A minibinder on the helical face of the HU beta subunit

The surface that this binder covered on the beta subunit of the bacterial nucleoid protein HU ran from the end of one helix, along the next, and onto a short strand. Nonpolar side chains lay near its middle, with lysine, arginine and acidic residues around the edges. The 68-residue minibinder lay against it with its second and third helices. All structures and effects on binding described here were computed, and none was measured.

Target sequence: MNKNELIEAIAEKTNFSKAQAGRTVTALTETITEVLQKGDSISLPGFGTFEVRERSERTGRNPKTGENLTIKAAKVPAFKPGATLKAAVNEKA

Starting binder sequence: MESEKERIRREAAELERRMEALLRRTDPNSDAYAIFSLMFSIFGQVLKKEDPDLLRRAKEYVDDAEAQ

Each variant was made from the running best, initially the starting design, and compared with it.

The first variant, Y61->L in the binder's third helix, came out far behind in the prediction. The tyrosine had rested against target T24 and A27 and formed a hydrogen bond with T24. Leucine is shorter and has neither ring nor hydroxyl, and with it the binder had no reliably modelled position on the target.

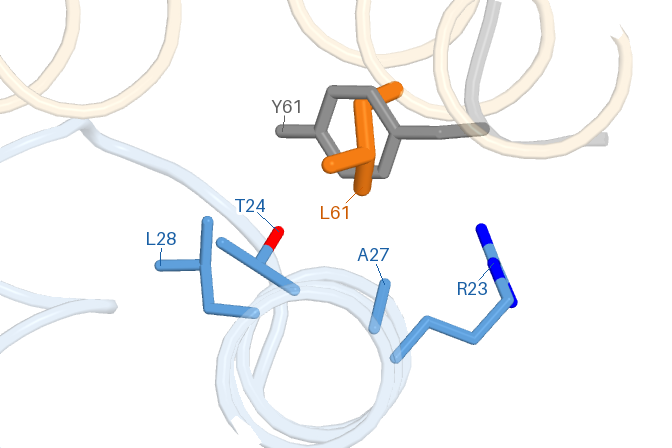
Binder mutation Y61->L near target R23, T24, A27 and L28, with the old side chain gray, the new one orange and target residues blue. Throughout, dashed lines are the polar contacts of just the one model drawn; some don't hold up in repeat predictions, and the text doesn't count them.

R57->W, a turn earlier in that helix, also came out far behind. The arginine had lain along target E30 and T31 and made salt bridges with E30 and E34. The tryptophan variant gave no dependable complex, plausibly because a bulky neutral ring could not complement this acidic patch.

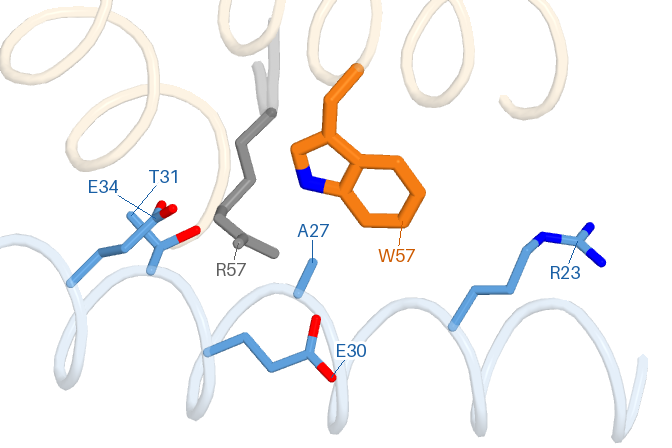
Binder mutation R57->W near target E30, T31 and E34.

With D53->E, the prediction came out about level. The aspartate, early in the third helix, had paired with target K38 while sitting close to the like charge of target E34. The longer glutamate only grazed E34. Losing an attraction and easing a repulsion may have cancelled out, and the starting design was kept.

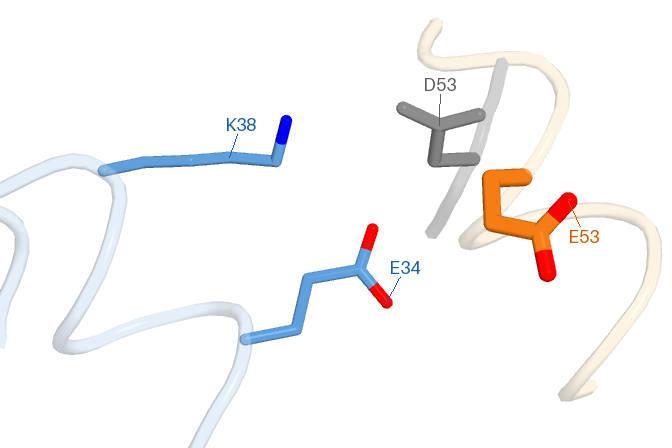
Binder mutation D53->E near target E34 and K38.

The combination of F36->R, L54->Y and Q68->S came out ahead in the prediction and became the running best. In the second helix, R36 lay against target F16 as the phenylalanine had. In the third, Y54 covered target E34, V35 and K38, like the leucine before it. At the chain's end, S68 kept the contact with target Q20 and added a hydrogen bond. Binder I35 meanwhile lost touch with F16, and binder D51 no longer lay snugly against K38. This comparison alone could not apportion the gain among the mutations.

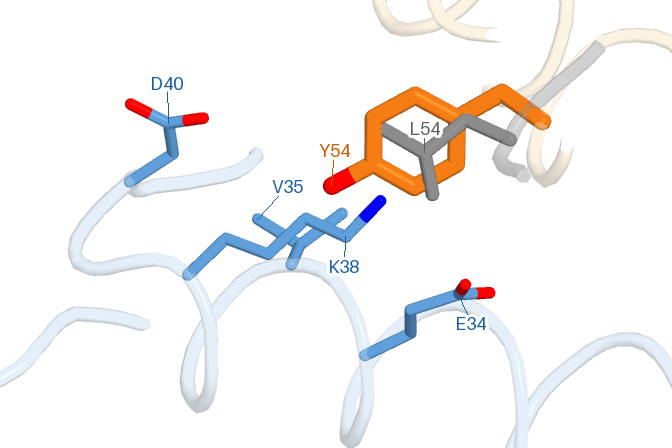
Binder mutation L54->Y near target E34, V35, K38 and D40.

M39->G, in the second helix, came out behind. Methionine had reached across target T24, A27 and L28, whereas glycine scarcely met L28. Binder F43, R57 and D64 picked up contacts, but Y61 parted from target T24 and S68 lost its hydrogen bond. Removing the side chain probably left nonpolar surface uncovered at the center of the interface.

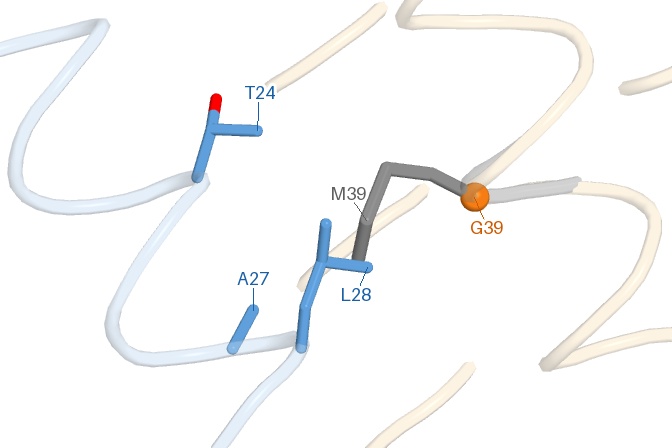
Binder mutation M39->G near target T24, A27 and L28.

A variant carrying A32->Q, K49->R and Y61->R came out far behind in the prediction. In the second helix, A32 had sat against target F16 and K49 had paired with target D40, while Y61 had engaged T24 and A27. No trustworthy arrangement of the chains remained. The loss resembled that of the earlier Y61 mutation, but the other changes could have contributed.

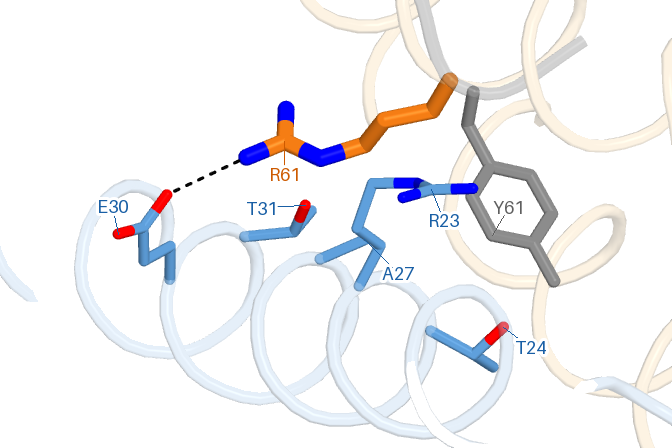
Binder mutation Y61->R near target R23, T24, A27, E30 and T31.

D51->N, in the loop between the second and third helices, came out behind. Aspartate had formed a salt bridge with target K38, and the similarly shaped but neutral asparagine hardly reached it. Binder I35 regained its contact with target F16, yet in this setting that apparently did not make up for the missing charge pair.

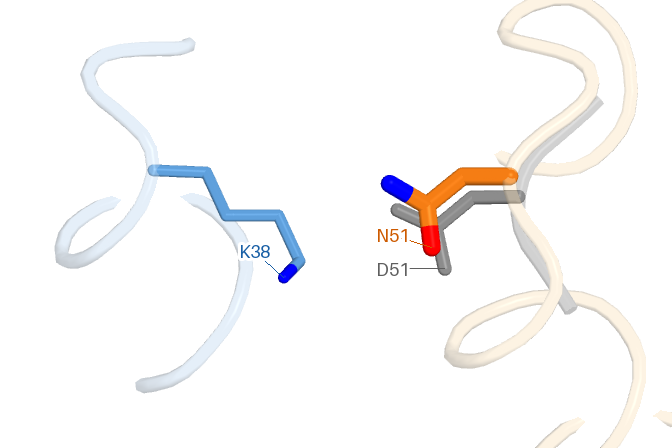
Binder mutation D51->N near target K38.

Together, R36->Y, V46->I and Y61->M came out far behind. R36 had contacted target F16, and V46, in the second helix, had only brushed target T31, V35 and I42. Methionine at 61 removed the aromatic ring and the hydroxyl that bonded to T24. The binder's placement became uncertain, and no single mutation could be held responsible.

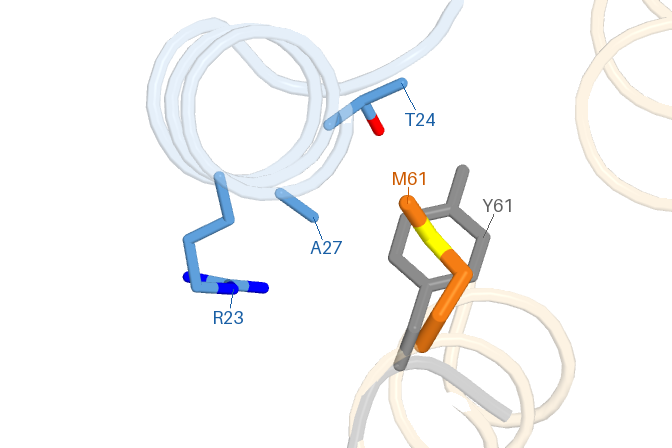
Binder mutation Y61->M near target R23, T24 and A27.

The reversion Y54->L came out behind in the prediction. Leucine still touched target E34 and K38 but no longer V35, although binder D51 settled against K38 again. This variant isolated one member of the earlier successful trio and indicated that the tyrosine contributed, perhaps because its broad ring covered V35 along with the hydrocarbon parts of the charged neighbors.

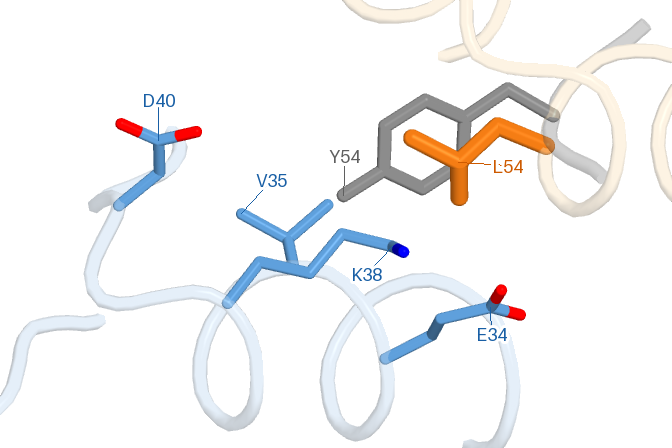
Binder mutation Y54->L near target E34, V35, K38 and D40.

F43->Y, in the second helix, came out ahead and was carried forward. Phenylalanine had made only glancing contact with target T31, while tyrosine lay against it and formed a hydrogen bond. Threonine offers both a methyl group and a hydroxyl, so a ring with a polar tip probably suited it better. Elsewhere, binder Y54 gained a hydrogen bond to target D40, and Y61 lost its contact and hydrogen bond with T24.

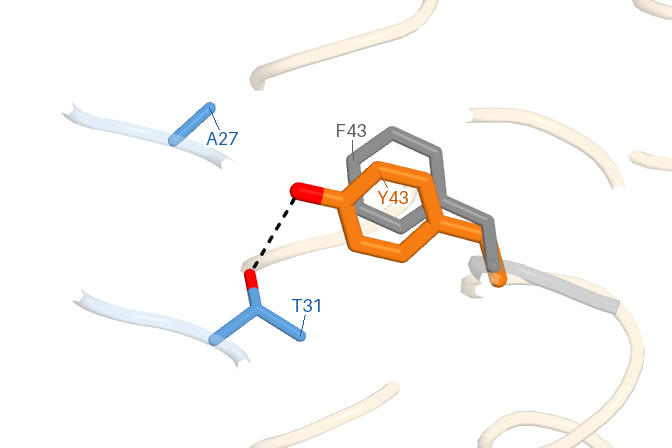
Binder mutation F43->Y near target A27 and T31.

For D64->E, late in the third helix, the prediction came out far behind. Both acids lay against target R23 and formed a salt bridge with it, so the contacts did not explain the loss. An extra methylene might have made the pairing more strained or mobile, but that remained conjecture.

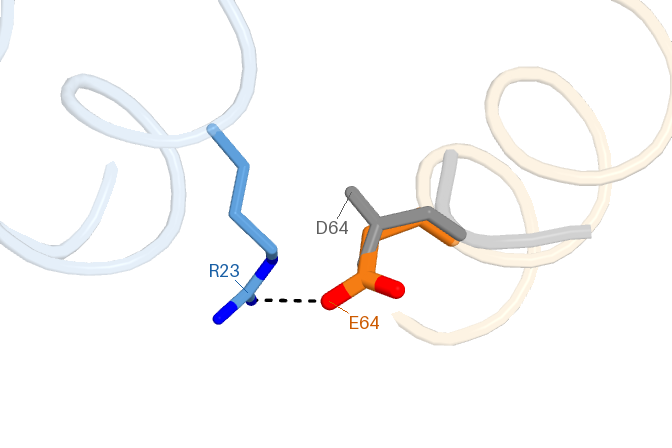
Binder mutation D64->E near target R23.

M39->A likewise came out far behind. Like glycine, alanine gave up target T24 and A27 and was left just within reach of L28. A new hydrogen bond from binder Y43 to the backbone of A27 did not compensate. Since alanine favors helices, the two results pointed to lost nonpolar bulk as the likely shared cause, more than to any loosening of the helix.

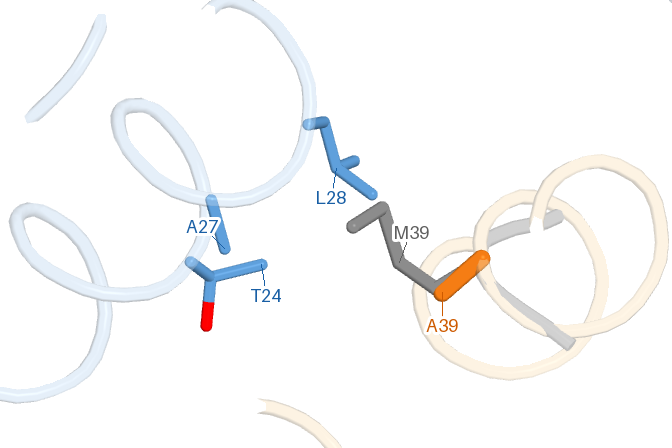
Binder mutation M39->A near target T24, A27 and L28.

The variant F40->M, also in the second helix, came out ahead in the prediction and became the running best. Neither side chain kept up any contact with the target, and the only addition was a closer fit of binder D53 against target K38. The flexible methionine may have let the binder's helices settle differently, though the contacts offered no direct explanation.

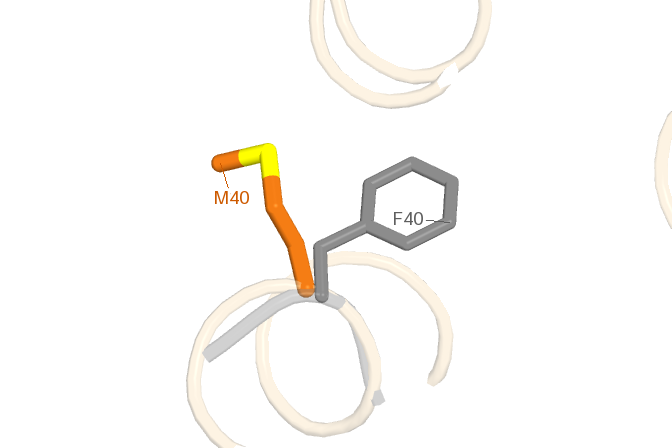
Binder mutation F40->M, with no target residue near enough to be drawn.

R57->P came out behind. Arginine had spanned target E30, T31 and E34, pairing with both acids, whereas proline merely skimmed E34. Binder I35 and I42 gained contacts, but D53 lost its close fit against K38 and Y54 its hydrogen bond to D40. As with tryptophan, the missing positive charge was a likely cause, and proline may also have disturbed the helix.

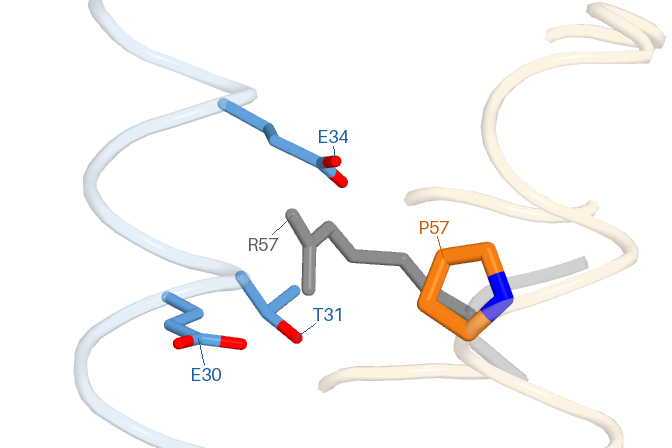
Binder mutation R57->P near target E30, T31 and E34.

Combining M39->A, Y43->A and K48->F, all in the second helix, gave a variant that came out far behind, with no credible bound arrangement. The alanines removed the side chains covering target T24, A27, L28 and T31, while K48 had had no lasting target contact. M39->A had been very costly alone, so the effects of the other mutations could not be read.

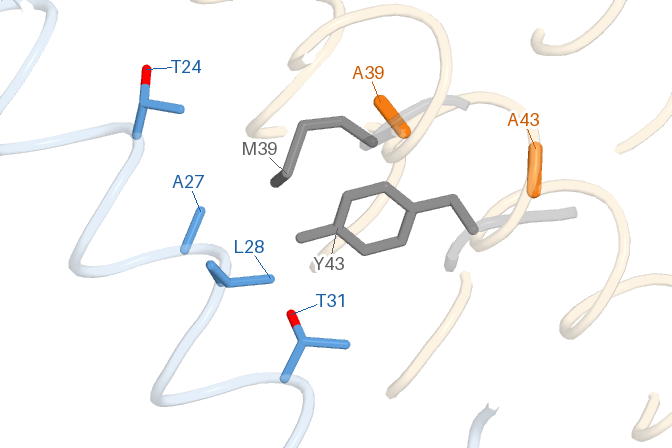
Binder mutations M39->A and Y43->A near target T24, A27, L28 and T31, with the variant laid onto the earlier design's pose.

The set Q45->H, R57->D and S68->Q also came out far behind in the prediction. Q45, in the second helix, had hydrogen-bonded to the backbone of S43 in the target's strand, and S68 to target Q20. Aspartate at 57 put a negative charge where arginine had met E30 and E34. Repulsion was a plausible factor, but the complex was too uncertain to show new contacts, and the mutations were not separated.

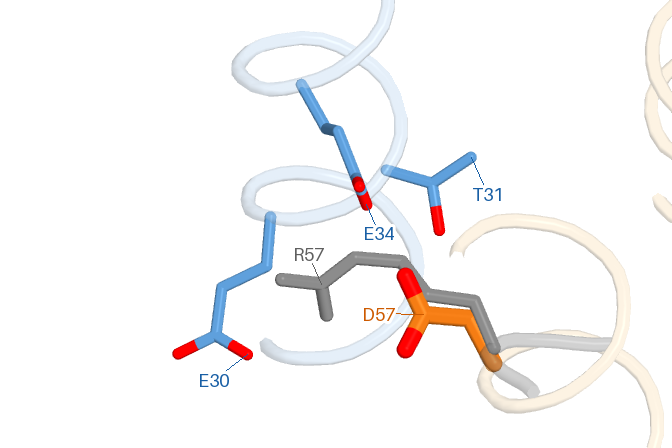
Binder mutation R57->D near target E30, T31 and E34, with the variant laid onto the earlier design's pose.

With Y61->N, the design came out far behind. By this stage the tyrosine made only a faint contact with target A27, yet replacing it again left the binding position unresolved. Its former hydrogen bond to T24 therefore could not be the whole reason for its importance. The ring may have supported the binder's own structure or helped shape the interface.

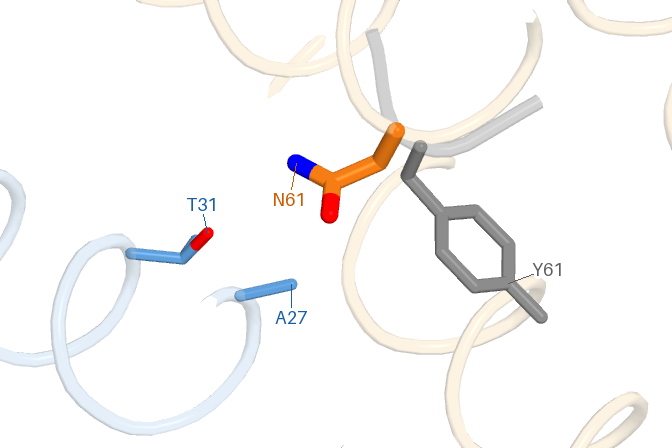
Binder mutation Y61->N near target A27 and T31.

D51->N, made on the current running best, came out about level and was not adopted. As before, the salt bridge with target K38 dwindled to a marginal contact. Binder S68 gained a hydrogen bond to target R23, and R57 lay less closely against E34. The new bond may have offset the loss, and the differing outcomes of the same mutation suggested that the value of this charge pair depended on the rest of the design.

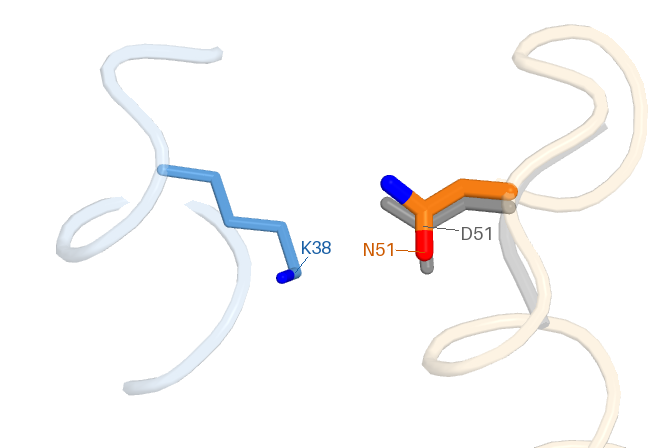
Binder mutation D51->N near target K38.

The best design overall carried F36->R, F40->M, F43->Y, L54->Y and Q68->S. It came out far ahead of the starting design in the prediction, with a confidently modelled interface.

Final binder sequence: MESEKERIRREAAELERRMEALLRRTDPNSDAYAIRSLMMSIYGQVLKKEDPDYLRRAKEYVDDAEAS

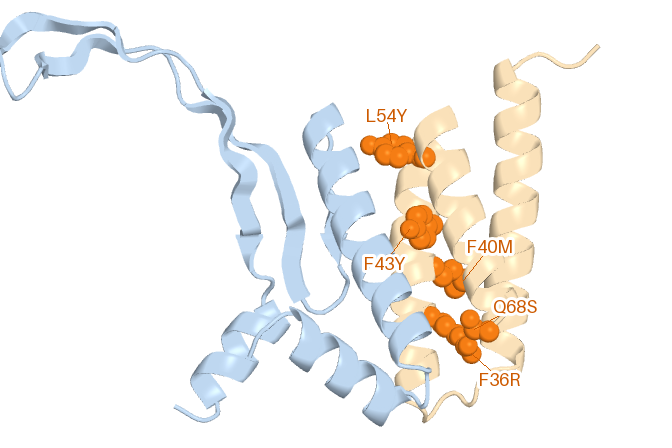
The whole final complex, with the target pale blue, the binder pale orange and the side chains that differ from the start as orange spheres.

At the center of this surface, the predictions favored a long nonpolar side chain at binder position 39, covering target T24, A27 and L28. They preferred tyrosine at 43, bonded to target T31, and at 54, lying across E34, V35 and K38 with a bond to D40. Tyrosine at 61 and methionine at 40 were also favored, for reasons that target contacts did not settle. Binder L38 and I42 against target L44, and Q45 bonded to the strand's backbone, persisted without being tested individually.

Around the edge, the predictions favored complementary charges: arginine at binder position 57 facing target E30 and E34, and aspartate specifically at 64 facing R23. Aspartate at 51, opposite K38, helped in one setting and was dispensable in another, while 53 accepted either acid. The changes they disfavored were shrinking residue 39, replacing the tyrosine at 61, removing the positive charge at 57 and lengthening the acid at 64.